A protein surface rich in charged residues poses a particular chemical problem: its side chains are well solvated, and a binder must make up for the water it displaces while reaching whatever nonpolar surface lies between them. The site considered here, on a bacterial alkylphosphonate uptake protein, was of this kind, with lysines and acidic residues in loops beside strands bearing leucine, valine and arginine.

The target sequence, possibly one domain of the protein, was: MIVKDSNGTALADGDSVLVIKDLKVKGTSVTLKRGTLCKNIRLTDDEELIECNVEKVKGLVLRTEFLKKA

The starting binder, a nanobody (VHH), was: QVQLQESGGGLVQAGDSLRLSCAASGRIYSNIIMGWFRQAPGKEREFVAASDWDGTIADSVKGRFTISRNNAKNTVYLQMNSLKPEDTAVYYCVATYALDPDEYDDPSQYQYWGQGTQVTVSS

Computed backbone of the complex, before any changes:
């Protein structure tokens, strides 16, 4: 299983990704803006999902179709 | 993977209330968004409600339907009051991680779908 960003670029644990469009995400008080940096990703057992840190929020799960490798 | 199981559907009369439940199982991360779509015979799937950060309810059912969630059980509820015959549909539980705020009513935004539960409202 290869987890890929929205451009087809392979992702790995520890990578950083950028949000490519404004997103509403449960667990944050604000919309994640396009260009927000999500650090220190972790792959999941779902090829469409990664876990990452955004600002002060740890462990957010995001869909890879909304992300590109930073 | 996430599995969704709806319950609580049935046959009721106009003006009655009904409460649907949907339990999520499998690998569930805390920021999962859960919600409801419905599909009447011969019609497209229609957004009903989502348990996002602020909660979102379709205009067609606002004031009659409410959504609530028990995070400890990974269960979402749809309370349906003042039911009308036009509410007759198969109600689908849906889930995803993150929404485009401008496309919350698009079925393609939702990664996981239940099998559906029938709600029939007779006049």
């Amino acid at each position: 299983m290869i987890v890929k960003d929205s451009n087809g670029t392979a992702l790995a644990d520890g990578d950083s990704v950028l949000v490519i469009k404004d997103l509403k995400v449960k667990g944050t008080s604000v919309t994640l803006k396009r260009g927000t940096l999500c650090k220190n990703i972790r792959l999941t057992d779902d090829e469409e999902l990664i876990e990452c840190n955004v600002e002060k929020v740890k462990g957010l799960v995001l869909r890879t179709e909304f992300l590109k490798k930073a | 993977q996430v599995q969704l199981q709806e319950s609580g559907g049935g046959l009721v009369q106009a003006g009655d209330s009904l409460r649907l439940s949907c339990a999520a199982s499998g690998r569930i991360y805390s920021n999962i968004i859960m919600g409801w779509f419905r599909q009447a015979p011969g019609k497209e799937r229609e957004f009903v409600a989502a348990s996002d950060w602020d909660g979102t309810i379709a205009d067609s059912v606002k004031g009659r339907f409410t959504i609530s969630r028990n995070n400890a059980k990974n269960t979402v509820y749809l309370q349906m009051n003042s039911l009308k015959p036009e509410d007759t549909a198969v109600y689908y539980c849906v889930a995803t991680y993150a929404l485009d705020p401008d496309e919350y009513d698009d079925p393609s935004q939702y990664q996981y779908w239940g099998q559906g539960t029938q709600v029939t409202v007779s006049s």

All structures and binding outcomes were computational estimates, and none was measured. Residues are numbered sequentially along each chain, not by an antibody scheme. A script made each candidate by changing binder residues in the baseline, meaning the best design up to that point. The first baseline was the starting nanobody, which could not be placed on the target with confidence.

## Candidate 1: Y29F and A98T

Y29F removed a hydroxyl in CDR1, and A98T added a branched, polar side chain in CDR3. Neither original residue had assignable contacts. The modelled interface deteriorated, and the starting design was kept. The candidate's placement was also uncertain, so no structural reason could be given.

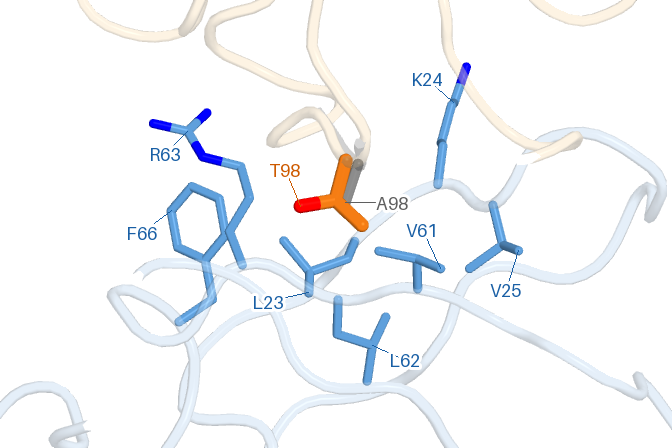
A98T is shown with the old side chain in gray, the new one in orange and target residues, including Leu23, Arg63 and Phe66, in blue. Each close-up shows one of several predicted models, with close polar atoms joined by dashes; a bond that most other predictions lack is treated as absent in the text.

## Candidate 2: Y29M

Y29M exchanged the CDR1 tyrosine, whose partners were unknown, for a flexible thioether. This was predicted to destabilize the complex and was discarded. Tyrosine was thus preferred to methionine here, although no reliable geometry showed why.

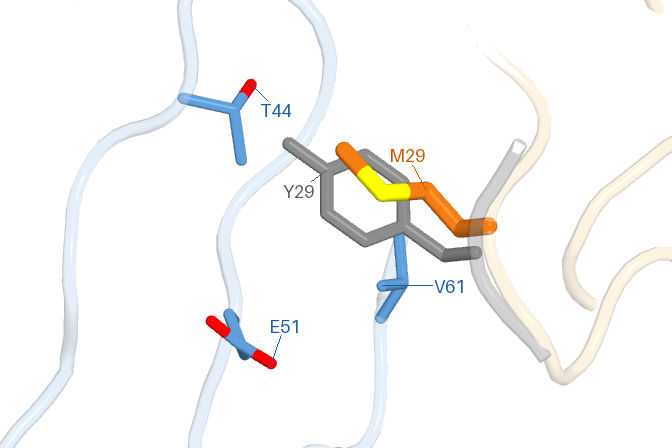
Y29M is shown with target residues Thr44, Glu51 and Val61.

## Candidate 3: N31P and D52A

N31P constrained the CDR1 backbone, while D52A removed a carboxylate from CDR2, both at positions without defined contacts. The modelled interface deteriorated and the pair was dropped. With the binding mode still unresolved, the cost could not be traced to either change.

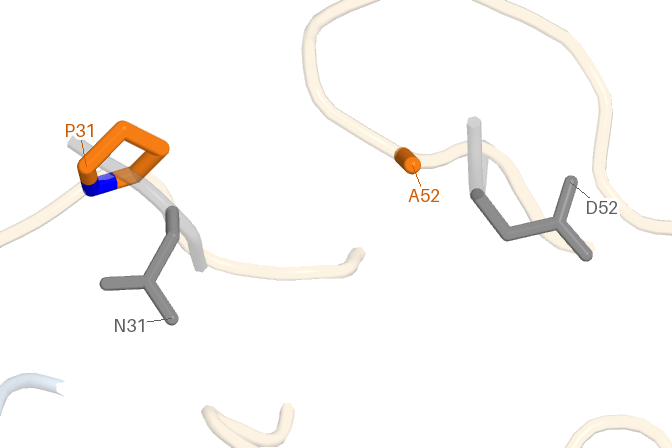
N31P and D52A are shown with the old binder laid onto the new pose and no target residue near enough to draw.

## Candidate 4: R27K

R27K kept a positive charge in CDR1 but replaced the guanidinium group, which had no established partner, with an amine. The modelled interface was essentially unchanged, and the baseline retained Arg27. Neither cation gave a dependable placement in this background.

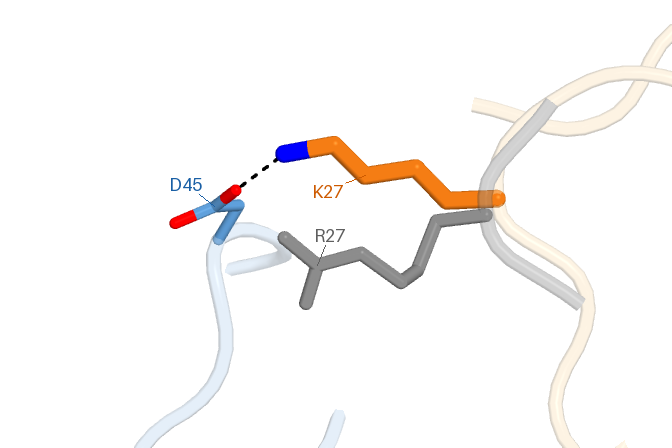
R27K is shown with target Asp45.

## Candidate 5: Y29L and N31Q

Two CDR1 residues of undetermined role were altered: Y29L replaced a ring with an aliphatic branch, and N31Q lengthened an amide. Together they were predicted to destabilize the complex, and neither was kept. There were again no trustworthy contacts to interpret.

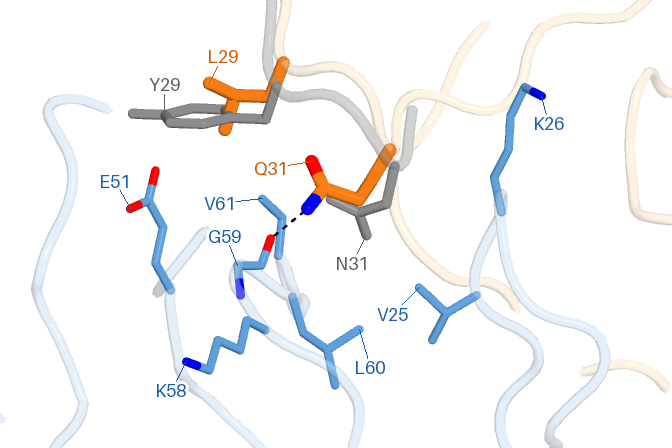
N31Q and Y29L are shown with target residues including Lys26, Leu60 and Val61.

## Candidate 6: N31R and Y110R

N31R in CDR1 and Y110R in CDR3 put positive charges in place of neutral residues with no known contacts. The modelled interface deteriorated, leaving the baseline as it was. Repulsion from the target's lysines was conceivable, but the nanobody's orientation was too uncertain to support that explanation.

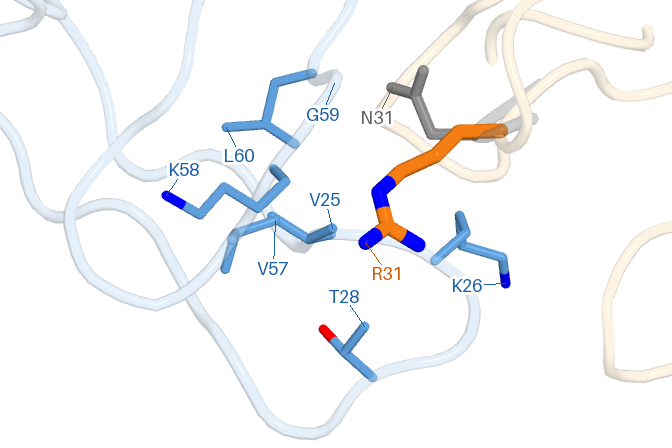
N31R is shown with target residues including Lys26, Lys58 and Leu60.

## Candidate 7: W53D and P101Q

W53D replaced a bulky CDR2 indole with a small carboxylate, and P101Q replaced a CDR3 proline with glutamine. Neither old residue had been located against the target. The modelled interface improved, and this candidate became the baseline.

A defined binding mode now emerged. Binder Asp53 lay against target Lys26 and hydrogen-bonded to the backbone of Gly27. Binder Gln101 contacted target Asp22 and Thr31, forming a backbone-to-backbone hydrogen bond with the former and a hydrogen bond with the latter. Proline lacks an amide hydrogen, so its removal may have helped the main chains pair, although the two changes were not tested separately.

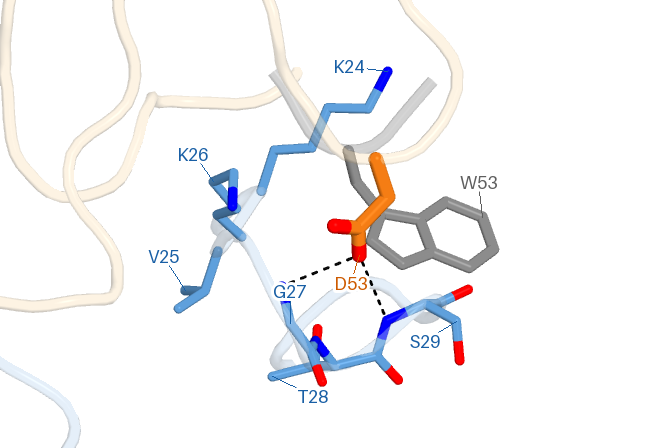
W53D is shown with the target segment from Lys24 to Ser29.

## Candidate 8: I33V and S51P

I33V shortened a CDR1 residue that grazed target Lys24 and Lys26, and S51P replaced a CDR2 serine in marginal contact with the same Lys26. The pair was predicted to destabilize the complex and was set aside. The defined binding mode disappeared. Such light contacts hardly explained this, and a disturbance of the nanobody's own loop structure seemed more plausible.

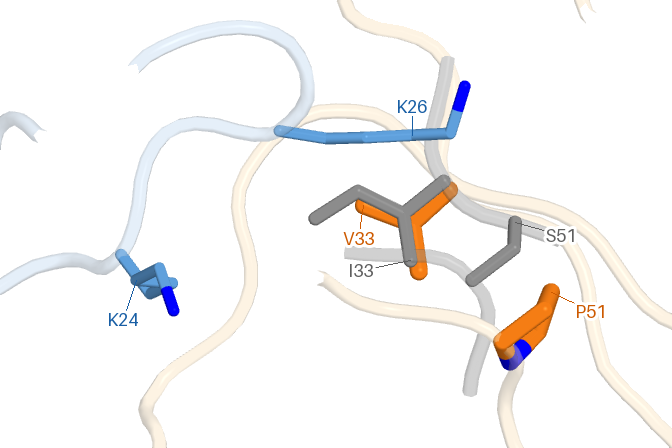
I33V and S51P are shown with target Lys24 and Lys26.

## Candidate 9: D100E and D105P

In CDR3, D100E lengthened an aspartate that formed a salt bridge with target Lys21 and touched Phe66, while D105P replaced one with no persistent target contact. These changes were predicted to stabilize the complex, and both entered the baseline.

Binder Glu100 kept the salt bridge and also packed against target Lys21, whereas binder Pro105 still had no steady partner. Hydrogen bonds from binder Tyr97 and Gln109 to target Arg63 were lost. The glutamate's longer reach or a stiffer loop may have outweighed those losses.

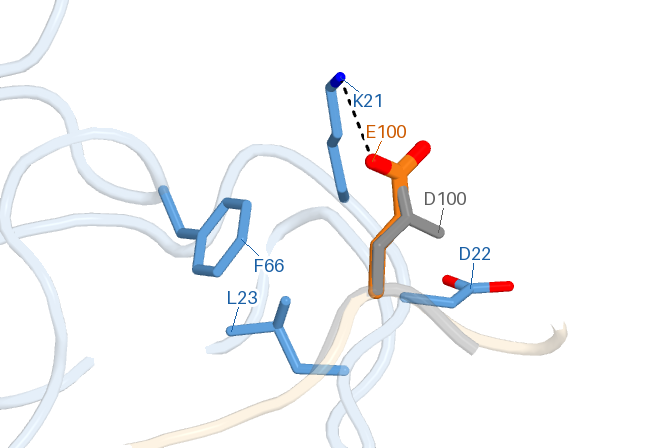
D100E is shown with target Lys21, Asp22, Leu23 and Phe66.

## Candidate 10: T56S and Y97P

T56S trimmed a CDR2 residue that lacked steady target contacts, and Y97P removed a CDR3 ring that rested on target Leu49 and Val61. The modelled interface deteriorated, so the baseline stood.

Binder Pro97 touched both of those residues and target Arg63, and some contacts appeared elsewhere. However, binder Asn31 lost its packing against target Lys26 and Val61, and binder Thr96 lost a hydrogen bond to target Arg63. The proline may have shifted how the loops were seated.

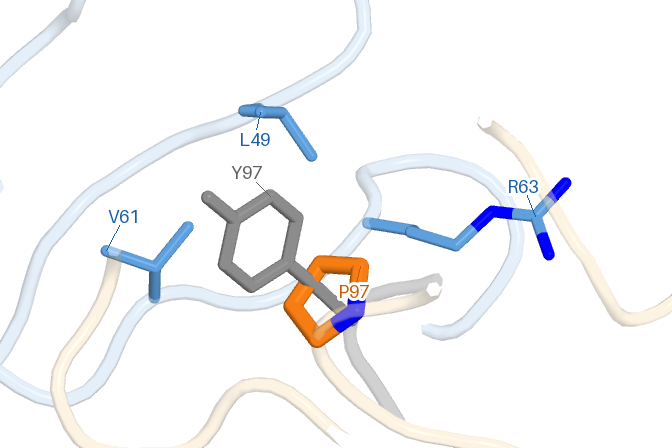
Y97P is shown with target Leu49, Val61 and Arg63.

## Candidate 11: N31Y and E100D

N31Y enlarged a CDR1 residue that contacted target Lys26, Leu60 and Val61 and hydrogen-bonded to the Val61 backbone. E100D shortened the acid paired with target Lys21. The combination was predicted to destabilize the complex and was not retained.

Binder Tyr31 spread toward target Gly27, Val57 and Gly59 and bonded to the Lys58 backbone, but left Val61. Binder Asp100 kept its salt bridge. Losing the bond to target Val61 may have cost more than the wider coverage returned, though the shorter acid could also have contributed.

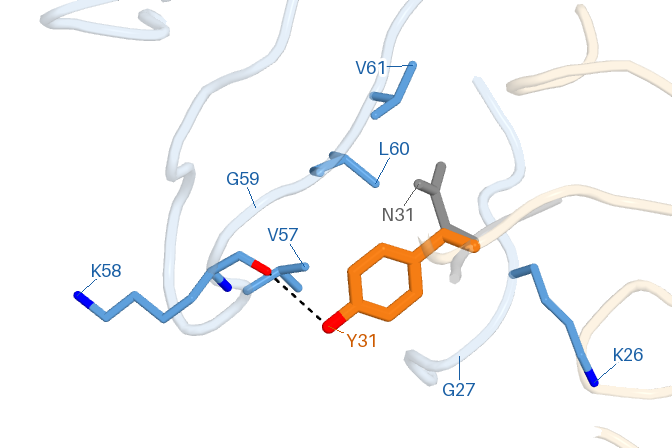
N31Y is shown with target Lys26, Gly27 and the segment from Val57 to Val61.

## Candidate 12: L99Y

L99Y altered a CDR3 residue whose only contact was a main-chain hydrogen bond with target Lys24. With this single change the modelled interface improved, giving a new baseline.

Binder Tyr99 preserved that bond and added packing against the lysine, whose long methylene chain suits an aromatic face. This was the likeliest source of the gain. In addition, binder Asp53 bonded to the backbone of target Ser29, and binder Ala98 packed against target Arg63.

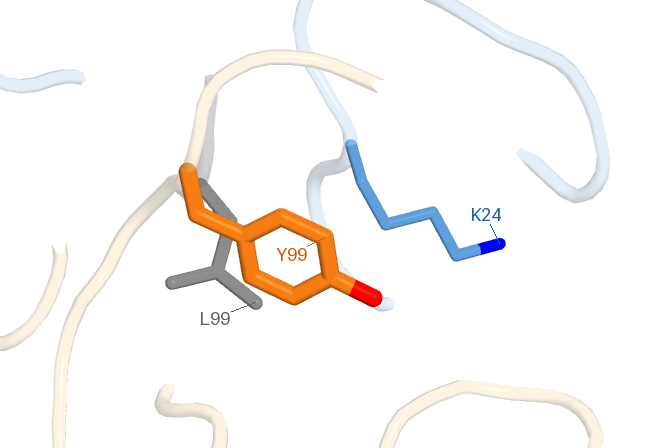
L99Y is shown with target Lys24.

## Candidate 13: Y97N and Y112N

Y97N and Y112N converted two CDR3 tyrosines into small amides. The first had covered target Leu49 and Val61, while the second only brushed target Asp46 and Leu49. The modelled interface deteriorated sharply, and the candidate was rejected. It could no longer be placed reliably. Loss of the nonpolar cover at position 97 was a reasonable explanation, but was not isolated here.

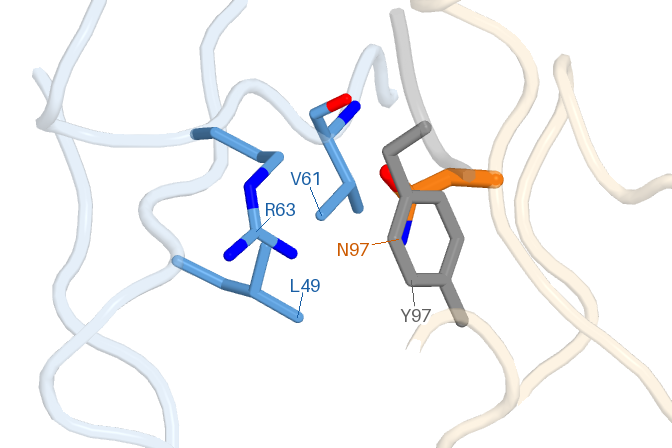
Y97N is shown with target Leu49, Val61 and Arg63.

## Candidate 14: D52E and A98D

D52E extended a CDR2 acid lying against target Lys24. A98D added a carboxylate to a CDR3 residue that touched target Arg63 and Phe66 and bonded to that arginine through its own backbone. The pair was predicted to stabilize the complex and was carried forward.

Binder Asp98 kept those contacts and gained a salt bridge with target Arg63, a hydrogen bond to its backbone and packing against Leu23. Binder Glu52 stayed on target Lys24. Elsewhere, binder Ile33 reached target Val25, while the bond to target Ser29 lapsed. The new charge pairing offered the clearest rationale, without excluding a contribution from D52E.

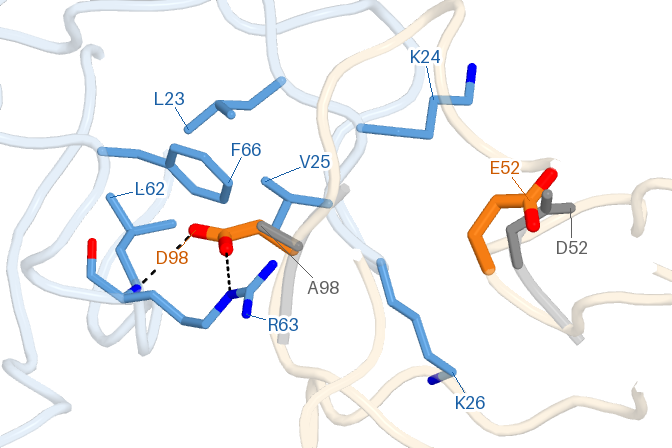
A98D and D52E are shown with target residues including Leu23, Lys24, Arg63 and Phe66.

## Candidate 15: D53L

D53L substituted a hydrocarbon for the CDR2 carboxylate that bonded to the backbone of target Gly27. The modelled interface deteriorated, and the aspartate was kept. Binder Leu53 found no lasting contact, which suggested that this target loop favored a hydrogen-bond acceptor over nonpolar bulk.

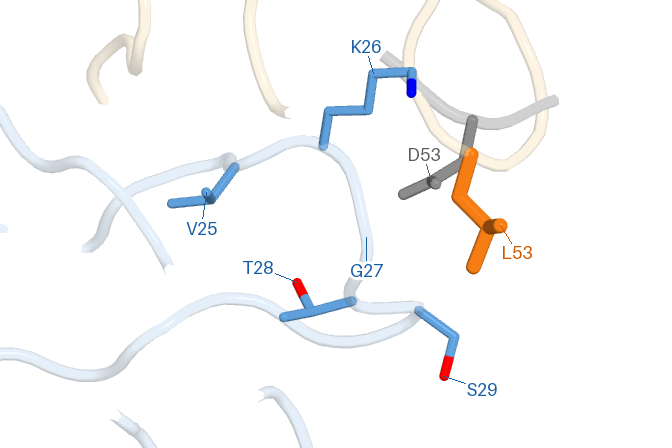
D53L is shown with the target segment from Val25 to Ser29.

## Candidate 16: Y97E

Y97E placed an acid where the CDR3 ring had lain across target Leu49 and Val61. It was predicted to destabilize the complex severely and was discarded. No dependable binding mode remained. This single change established the sensitivity of position 97, probably because a carboxylate is costly to desolvate against aliphatic side chains and cannot replace a ring's packing.

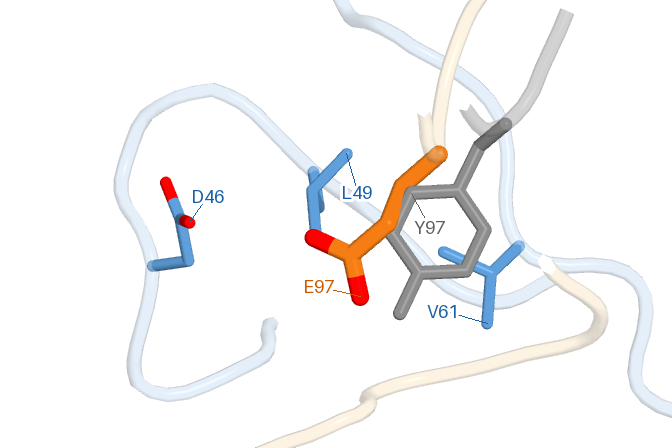
Y97E is shown laid onto the earlier design's pose, with target Asp46, Leu49 and Val61.

## Candidate 17: S30D and Y97F

S30D added charge to a CDR1 position that scarcely reached target Lys26, and Y97F removed the hydroxyl from the ring on target Leu49 and Val61. A large deterioration of the modelled interface followed, and neither change was adopted.

Both new residues kept their predecessors' contacts. Packing against target Val25 passed from binder Ile33 to Asn31, and binder Glu100 lost contact with target Phe66. These shifts did not readily explain so large an effect, and either change could have caused it.

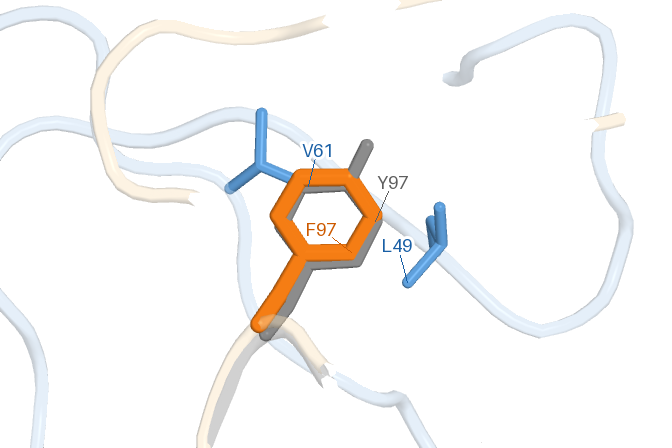
Y97F is shown with target Leu49 and Val61.

## Candidate 18: Y29Q and Y99I

Y29Q removed a CDR1 ring lying on target Thr44 and Val61, and Y99I removed the CDR3 ring alongside target Lys24. The changes were predicted to destabilize the complex strongly, so both tyrosines stayed.

Binder Gln29 touched only target Val61, while binder Ile99 kept the main-chain bond to target Lys24 without the packing. Binder Ile33 also left target Val25. Isoleucine thus resembled the earlier leucine at position 99, and reduced packing at one or both changed positions probably accounted for the loss.

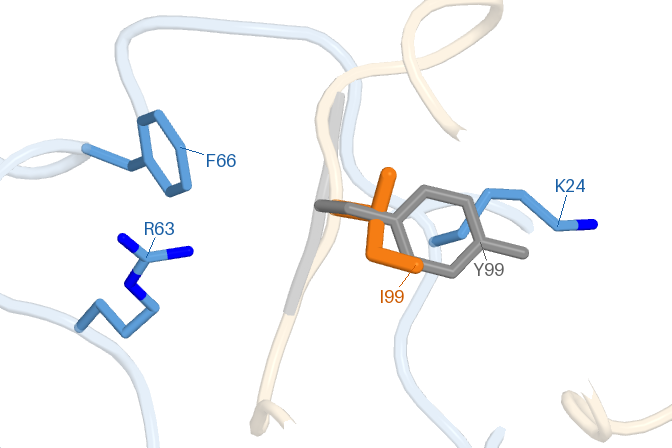
Y99I is shown with target Lys24, Arg63 and Phe66.

## Candidate 19: D98A and Y99F

D98A removed the carboxylate paired with target Arg63, and Y99F took the hydroxyl from the ring against target Lys24. The modelled interface deteriorated, and the baseline was retained.

Binder Phe99 reproduced the tyrosine's contacts, and binder Asp53 regained its bond to target Ser29. Binder Ala98, however, kept only its backbone bond to target Arg63 and its contact with Phe66. This pointed to the missing carboxylate, although a role for the hydroxyl was not ruled out.

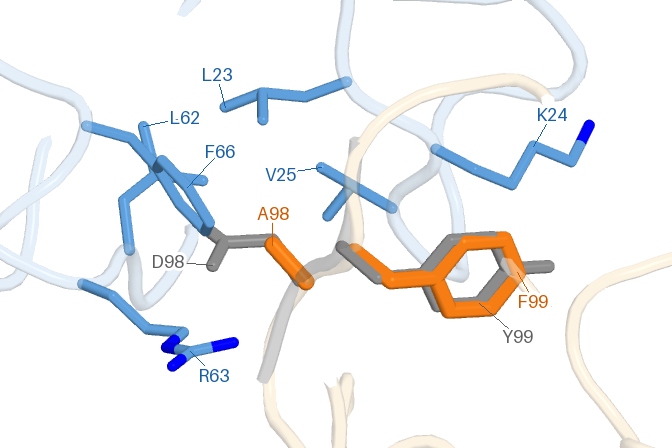
D98A and Y99F are shown with target residues including Leu23, Lys24, Arg63 and Phe66.

## The resulting design

Candidate 14 was the best design overall, carrying D52E, W53D, A98D, L99Y, D100E, P101Q and D105P. Its modelled interface was greatly improved over the start and was predicted with confidence.

Its sequence was: QVQLQESGGGLVQAGDSLRLSCAASGRIYSNIIMGWFRQAPGKEREFVAASEDDGTIADSVKGRFTISRNNAKNTVYLQMNSLKPEDTAVYYCVATYDYEQDEYPDPSQYQYWGQGTQVTVSS

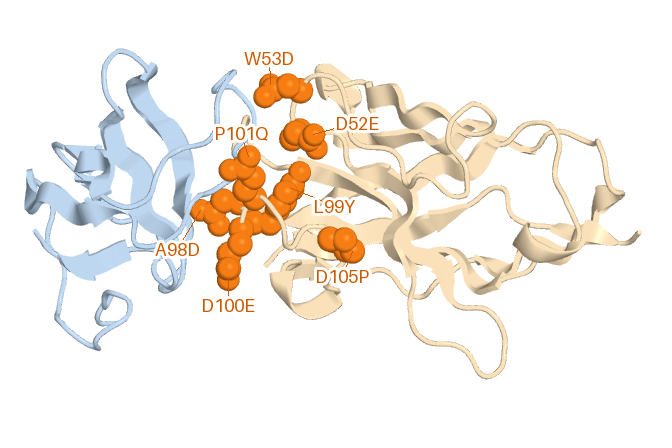
The whole final complex is shown with the target in pale blue, the binder in pale orange and the side chains that differ from the start as orange spheres.

## What the predictions favored

The predictions favored an interface carried mainly by binder positions 97 to 101 of CDR3. Tyrosine at 97 covered target Leu49 and Val61, aspartate at 98 paired with target Arg63, and an aromatic ring at 99 lay along target Lys24. Glutamate at 100 packed against target Lys21 and Phe66, although its earlier salt bridge was absent from the final model. Glutamine at 101 bonded to target Thr31, and the main chain at 99 and 101 paired with that of target Lys24 and Asp22.

Around this core, the preferred binder had a small acceptor, Asp53, at the backbone of target Gly27, with binder Glu52 beside target Lys24. In CDR1 it retained Arg27 opposite target Asp45, Tyr29 over target Thr44 and Val61, and the compact amide of Asn31 at the backbone of target Val61.

The predictions argued most directly against an acid at binder position 97, leucine at 53 or 99, and methionine at 29. Paired changes gave less certain grounds for avoiding other replacements of binder Tyr29 or Tyr97, larger residues at 31, and proline at 31, 51 or 97. Overall, they favored rings over the target's aliphatic surfaces, acids beside its basic residues, and loops able to hydrogen-bond to its exposed backbone.